# Mutational analysis of a minibinder against a Thermoproteus protein

The target was a Sulfolobus virus coat protein C-terminal domain-containing protein from an unclassified Thermoproteus, possibly represented here by a single domain.

Target sequence: MPKRKAPDNLVGETISRILDRCGVAGPMRATYHGFGRKIWSIAQKHGDQSSINDAIAQYQTHYGANPEILKIITESLLKLNYT

Starting 72-residue minibinder: SLERLFRRYMAEFERLAELVEGSGDPAIEKIIRIYRFHARDPDFIKFAVRDLGEEAVQILLEVLRRLRAAAQ

The predicted pose of the binder on its target:
């Protein structure tokens, strides 16, 4: 039997909930959703830490994303994938 | 559809970015750099609309408004 995956809309809802709590508004909301979806894809493919670290560095350096928000999103989505 | 509308606004983004690139305004250059990466990622377009719905369109309209102001 294939392993059960978390519903796709729960991923987006998790990201939006974090952004609301962190007070993120405007154009960066779409950017953080892009990040979260990248992390989710990595996690679904056996999520090695090196790939996660590269995504964090990319978004921090190239997109000006807040590294604390990137960490919160990462931790929440890895937890979601684990359960 | 929102996805088709979003794609249409992303295409307008590319046109405006070409017009105002090099303006010297750091906020504009940052938006152009960020959203060019997004415009060239078909997964971003799909997931922005899926995750944000109408908010995705509102966000992109705000980006376009900023670029249009810089072009004046």
């Amino acid at each position: 039997m294939p392993k059960r995956k978390a519903p796709d809309n729960l991923v987006g809802e998790t990201i939006s909930r974090i952004l609301d709590r962190c007070g993120v508004a405007g154009p960066m909301r779409a950017t953080y959703h892009g990040f979260g979806r990248k992390i989710w894809s990595i996690a679904q493919k056996h999520g090695d830490q090196s790939s996660i670290n590269d995504a964090i560095a990319q978004y921090q350096t190239h997109y000006g994303a807040n590294p604390e928000i990137l960490k919160i999103i990462t931790e929440s989505l890895l937890k979601l994938n684990y359960t | 559809s929102l996805e088709r509308l979003f794609r249409r606004y992303m295409a307008e983004f590319e046109r405006l970015a070409e017009l105002v690139e090099g303006s010297g305004d750091p906020a504009i250059e940052k938006i152009i750099r960020i959203y060019r990466f997004h415009a060239r990622d078909p997964d971003f377009i799909k997931f922005a609309v899926r995750d944000l719905g109408e908010e995705a369109v509102q966000i992109l309209l705000e980006v376009l408004r900023r670029l249009r102001a810089a072009a004046q």

The site was mostly helical. It included the target's Gly26 to Thr31 stretch, His33, His62 and Tyr63, with charges supplied by Asp8, Arg29, Arg37 and Lys38. Each variant was made from, and compared with, the best design so far, called the incumbent. All structures and effects on binding were computed, so they are plausible estimates rather than measurements.

## 1. H38F

His38, in binder helix 2, hydrogen-bonded to target Thr31 and packed against both it and Tyr63. In the H38F variant, predicted binding was weaker than in the starting design, which remained the incumbent. The variant could not be placed reliably on the target. Phenylalanine retains a ring but has no polar side-chain atoms, so the missing hydrogen bond was a likely cause.

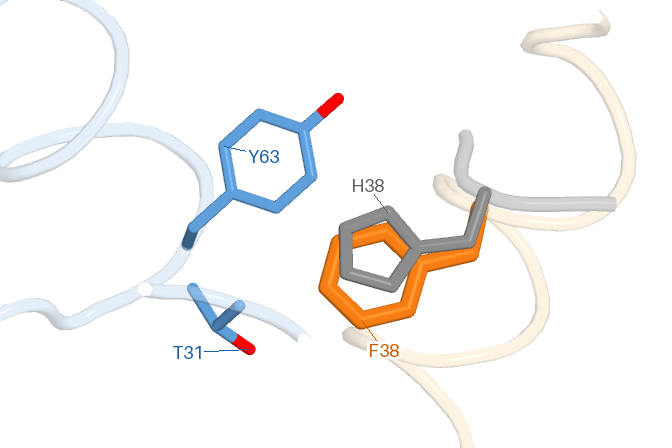
H38F, with the old side chain in gray, the new one in orange, and target Thr31 and Tyr63 in blue. Each close-up shows one of several predicted models, with close polar atoms joined by dashes; only those that persist from model to model count as bonds in the text.

## 2. F47Q+D51E

In binder helix 3, Phe47 lay against target Arg37. Binder Asp51 formed a salt bridge with that arginine, hydrogen-bonded to target His33 and touched Gly12. The prediction made F47Q+D51E a heavy loser for binding, and it was discarded. No dependable arrangement emerged. The longer glutamate may have disturbed closely spaced polar contacts, although the two mutations were not separated.

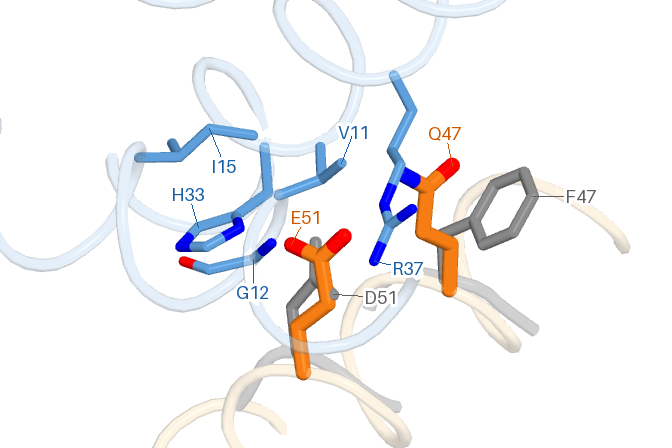
F47Q+D51E laid onto the earlier design's pose, near target Gly12, His33 and Arg37.

## 3. F44Y

Phe44, in binder helix 3, rested on target Ala30. After F44Y, the binder showed a predicted loss in affinity relative to the incumbent. Its position on the target was uncertain. Tyrosine adds only a hydroxyl, which may have been hard to accommodate at this nonpolar contact.

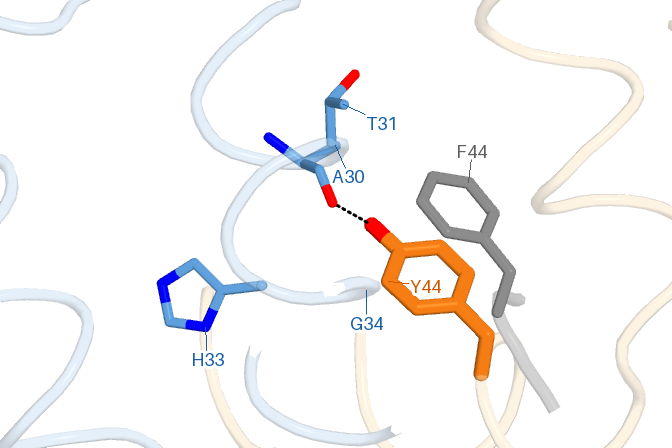
F44Y beside target Ala30, Thr31, His33 and Gly34.

## 4. R50A+E55S

Arg50, in binder helix 3, formed a salt bridge with target Asp8 while lying near the like-charged Arg37. Glu55, in binder helix 4, paired with target Arg29. In the R50A+E55S variant, modelled binding was weaker than in the incumbent. The complex was too uncertain to assign contacts. Neither small, neutral replacement can form a salt bridge, which probably accounted for the loss, though either mutation could have dominated.

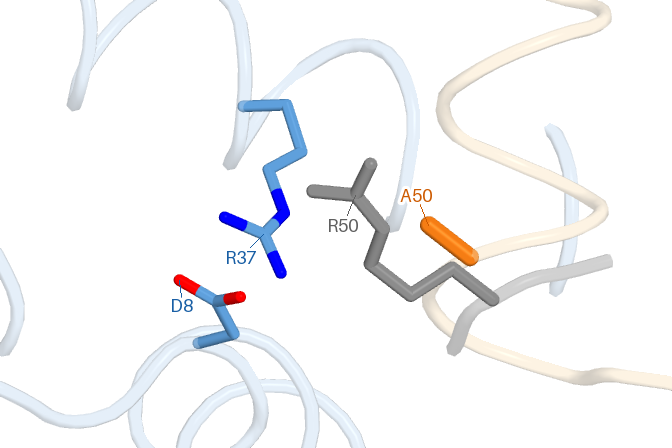
R50A with target Asp8 and Arg37.

## 5. F37Y+Q58E

Phe37, in binder helix 2, contacted target Tyr63, whereas Gln58 in binder helix 4 had no consistent partner on the target. F37Y+Q58E was a predicted loser for binding and was not kept. No well-defined binding mode remained to show whether the added hydroxyl or the new negative charge was responsible.

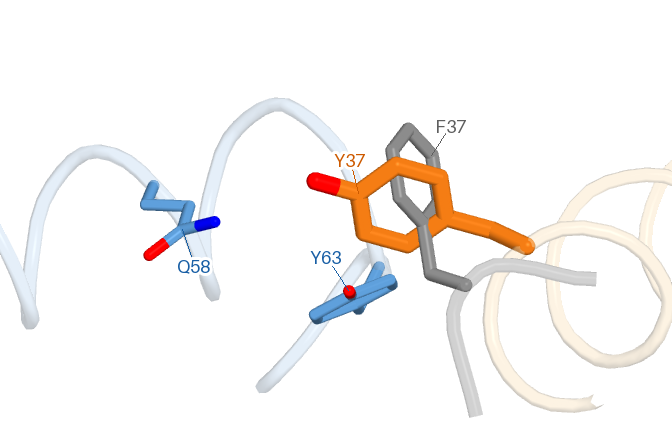
F37Y near the target's Gln58 and Tyr63.

## 6. Y35H+I59Y

Tyr35, in binder helix 2, lay against target Pro27 and hydrogen-bonded to its backbone. Ile59, in binder helix 4, covered target Gly26 and Pro27. After Y35H+I59Y, computed affinity fell sharply, leaving the starting design as the incumbent. The variant had no trustworthy placement. Histidine may have been too short to reach the backbone, or tyrosine too bulky for the isoleucine's space.

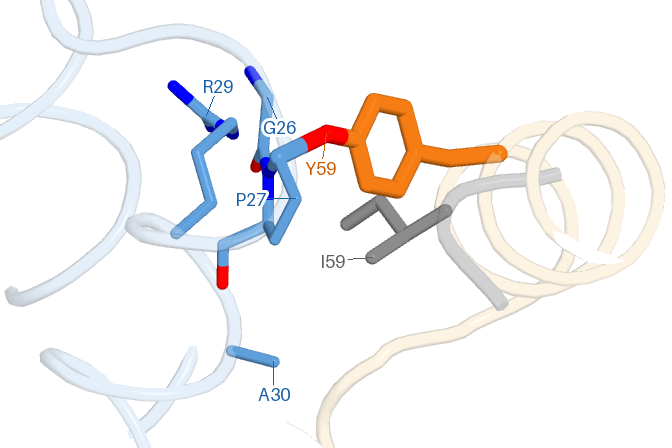
I59Y with target Gly26, Pro27, Arg29 and Ala30.

## 7. L60I

Leu60, in binder helix 4, made no persistent contact with the target. In the L60I variant, predicted binding was stronger than in the incumbent, and the mutation was carried forward. Ile60 likewise lacked a regular target partner, so the contacts did not explain the gain. A change in packing within the binder was one possibility.

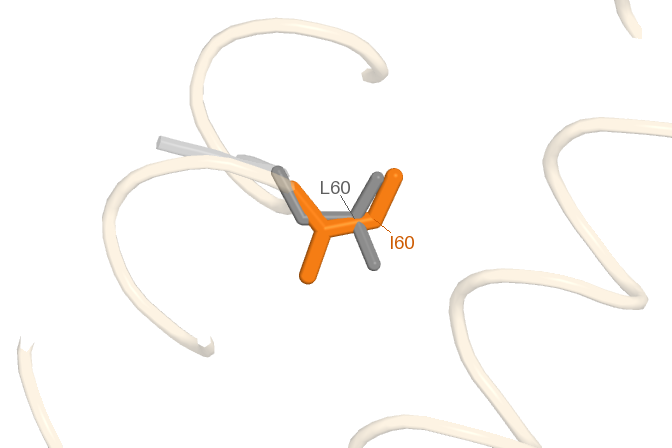
L60I, with no target residue close enough to be drawn.

## 8. L19R+F37H

Leu19, in binder helix 1, did not consistently engage the target, while binder Phe37 leaned on target Tyr63. L19R+F37H was a predicted winner for binding, and both mutations joined L60I in the incumbent. His37 preserved the Tyr63 contact, and Arg19 acquired no lasting one. A smaller, more polar ring may have suited this spot, or arginine may have acted indirectly, but neither mutation was tested alone.

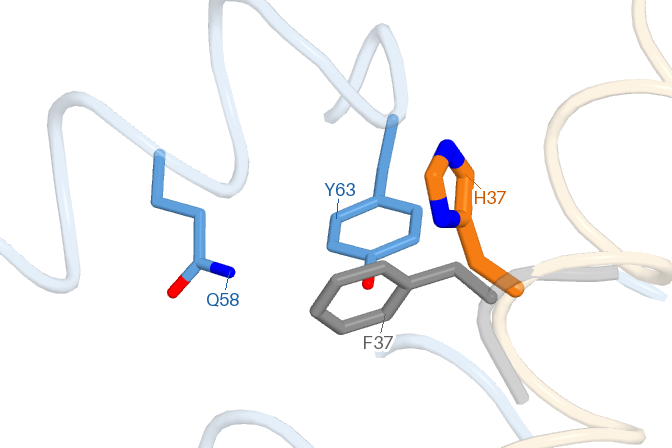
F37H beside target Gln58 and Tyr63.

## 9. K30F+E55K

Lys30, in binder helix 2, only grazed target Tyr63 and Gly64, and binder Glu55 formed the salt bridge with target Arg29. After K30F+E55K, the binder showed a large predicted loss in affinity. Phe30 reached target Met28, and binder Arg50 and Asp51 gained packing against target Arg37, but Lys55 found no stable partner. Reversing the charge that faced Arg29 plausibly outweighed the added packing, although Phe30 could also have contributed.

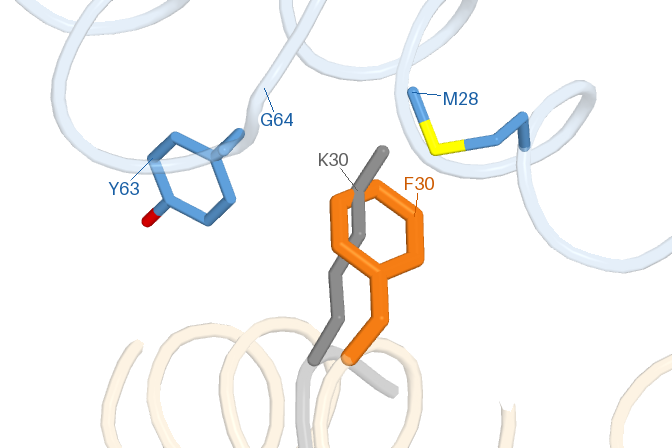
K30F with target Met28, Tyr63 and Gly64.

## 10. L52I+R66S

Leu52, in binder helix 3, sat against target Ala30 and His33, and Arg66 in binder helix 4 touched target Pro27. In the L52I+R66S variant, computed binding was far weaker than in the incumbent. The binder's orientation was unresolved. Isoleucine branches nearer the backbone and may have fitted poorly, while serine was probably too short to reach the proline. Their separate effects were unknown.

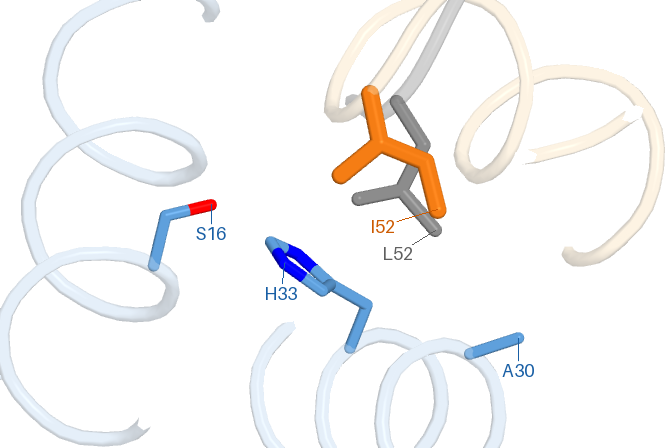
L52I near target Ser16, Ala30 and His33.

## 11. F44S+E62Y

Binder Phe44 covered target Ala30, whereas Glu62 in binder helix 4 had no sustained target contact. F44S+E62Y was a predicted loser by a wide margin. It yielded no credible bound geometry. Removing the phenyl ring probably left a gap over Ala30, consistent with the sensitivity seen in F44Y, but a cost from E62Y could not be excluded.

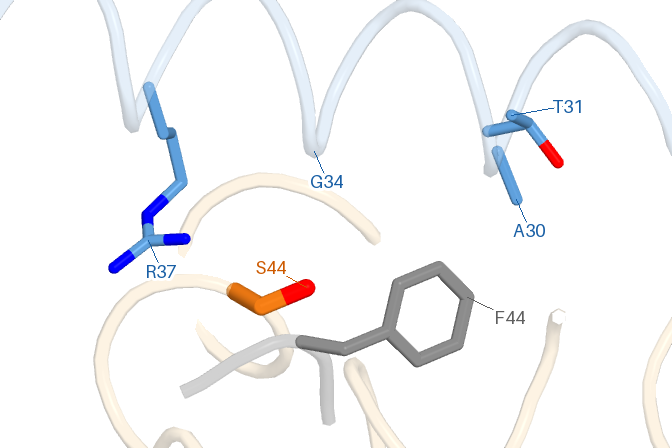
F44S with target Ala30, Thr31, Gly34 and Arg37.

## 12. I59E

In the incumbent, binder Ile59 packed against target Pro27. After I59E, modelled affinity dropped steeply, and isoleucine was retained. Glu59 touched target Gly26, Pro27 and Arg29 and hydrogen-bonded to the backbone of Ala30, while binder Arg66 lost its contact with Pro27. The added contacts probably did not repay the cost of partly burying a carboxylate that formed no salt bridge.

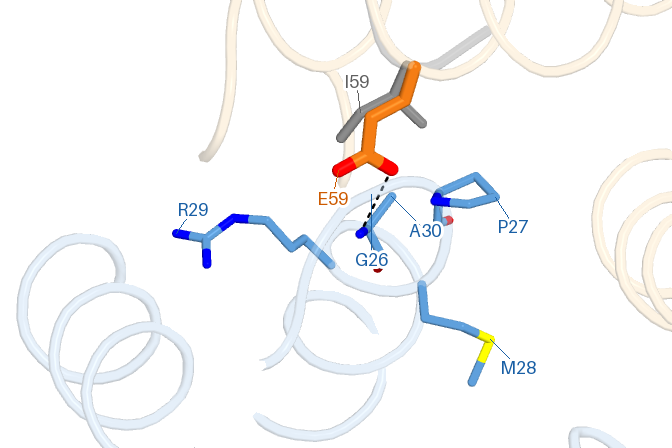
I59E alongside target Gly26 through Ala30.

## 13. F47D

Binder Phe47 lay against the positively charged target Arg37. In the F47D variant, predicted binding was far stronger than in the incumbent, and the mutation was carried forward. Asp47 still packed against Arg37, binder Arg50 now did so too, and binder His37 gained contact with target His62. A negative charge near both arginines may have eased their repulsion, although Asp47 showed no salt bridge to the target.

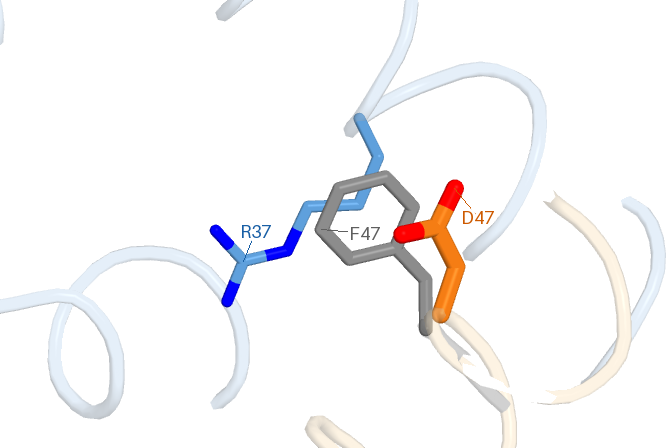
F47D beside target Arg37.

## 14. H38V

Binder His38 still hydrogen-bonded to target Thr31 and rested against it and Tyr63. The prediction marked H38V as a heavy loser for binding. The variant could not be positioned with any certainty. Valine, like the earlier phenylalanine, cannot make the side-chain hydrogen bond, and it also lacks a ring, suggesting that both polarity and shape mattered here.

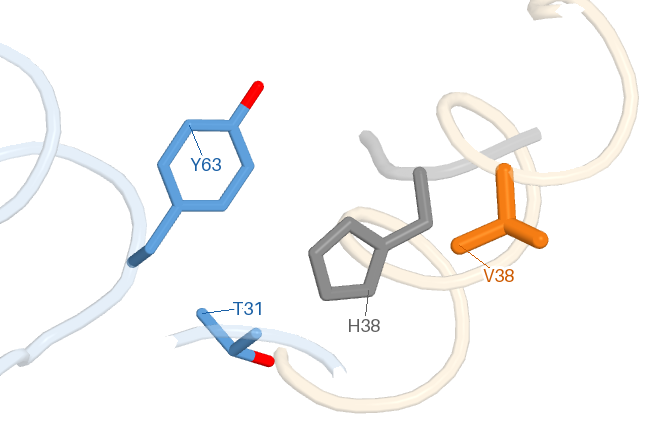
H38V with target Thr31 and Tyr63.

## 15. D47Q

Binder Asp47 contacted target Arg37. After D47Q, the binder showed a large computed loss in affinity, so aspartate was kept. Gln47 maintained the Arg37 contact and binder Arg50 gained packing against target Asp8, but binder His37 lost touch with target His62. Phenylalanine, glutamine and aspartate all reached Arg37, so aspartate's advantage likely came from its charge, its shortness, or both.

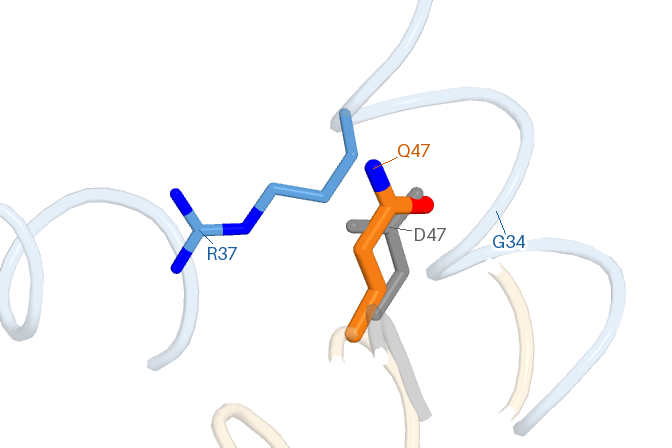
D47Q near target Gly34 and Arg37.

## 16. Y35L

Binder Tyr35 provided both packing and a backbone hydrogen bond at target Pro27. In the Y35L variant, predicted binding was far weaker than in the incumbent. No reliable complex was obtained. Leucine is hydrophobic but lacks the hydroxyl and the aromatic face that often suits proline, and either absence could have caused the loss.

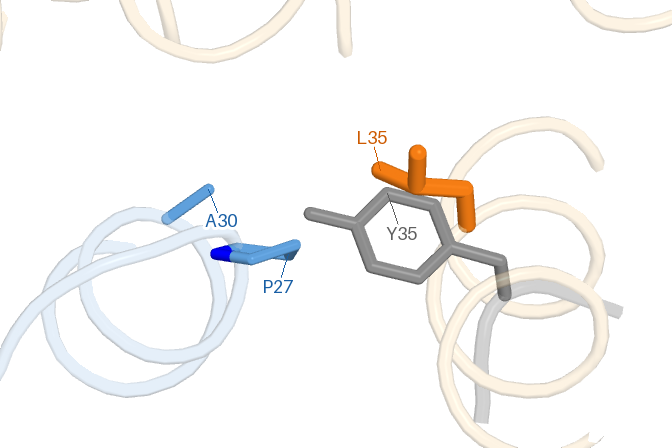
Y35L with target Pro27 and Ala30.

## Best design and target preferences

The best design carried L19R+F37H+F47D+L60I. It was predicted to bind far better than the starting design, with a confidently modelled interface.

Final sequence: SLERLFRRYMAEFERLAERVEGSGDPAIEKIIRIYRHHARDPDFIKDAVRDLGEEAVQIILEVLRRLRAAAQ

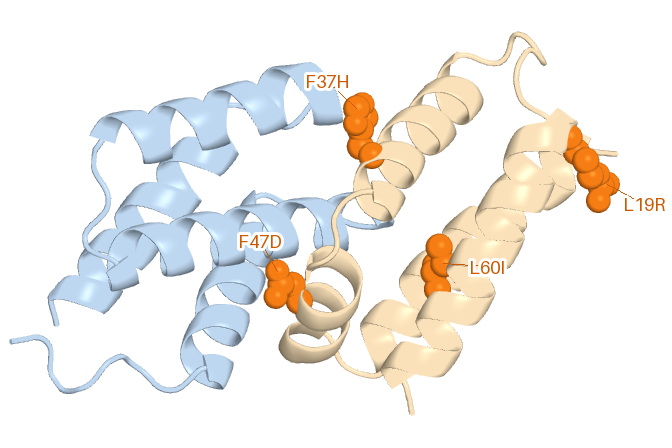
The final complex, with the target in pale blue, the binder in pale orange, and side chains that differ from the start as orange spheres.

The predictions favored a closely fitted, largely nonpolar surface over target Pro27 and Ala30, supplied by binder Phe44, Leu52, Ile59 and Val63 and flanked by Arg66. They also favored rings capable of hydrogen bonding: binder Tyr35 for the Pro27 backbone and His38 for target Thr31. Binder Ile34, His37 and His38 covered target Tyr63, and binder Arg33 hydrogen-bonded to the backbone of target His62.

Acidic side chains suited the target's basic residues in the models. Binder Asp47, the only large single-mutation gain, joined Asp51 at target Arg37, while binder Glu55 and Asp41 paired with target Arg29 and Lys38, respectively. Binder positions 33, 34, 41 and 63 were never varied, so their importance remained untested.

The predictions disfavored a carboxylate at binder position 59, an added hydroxyl at 44, nonpolar replacements at 35 or 38, and the neutral residues tried at 47. Paired mutations argued more tentatively against lengthening Asp51, reshaping Leu52, or removing or reversing the charge of Glu55.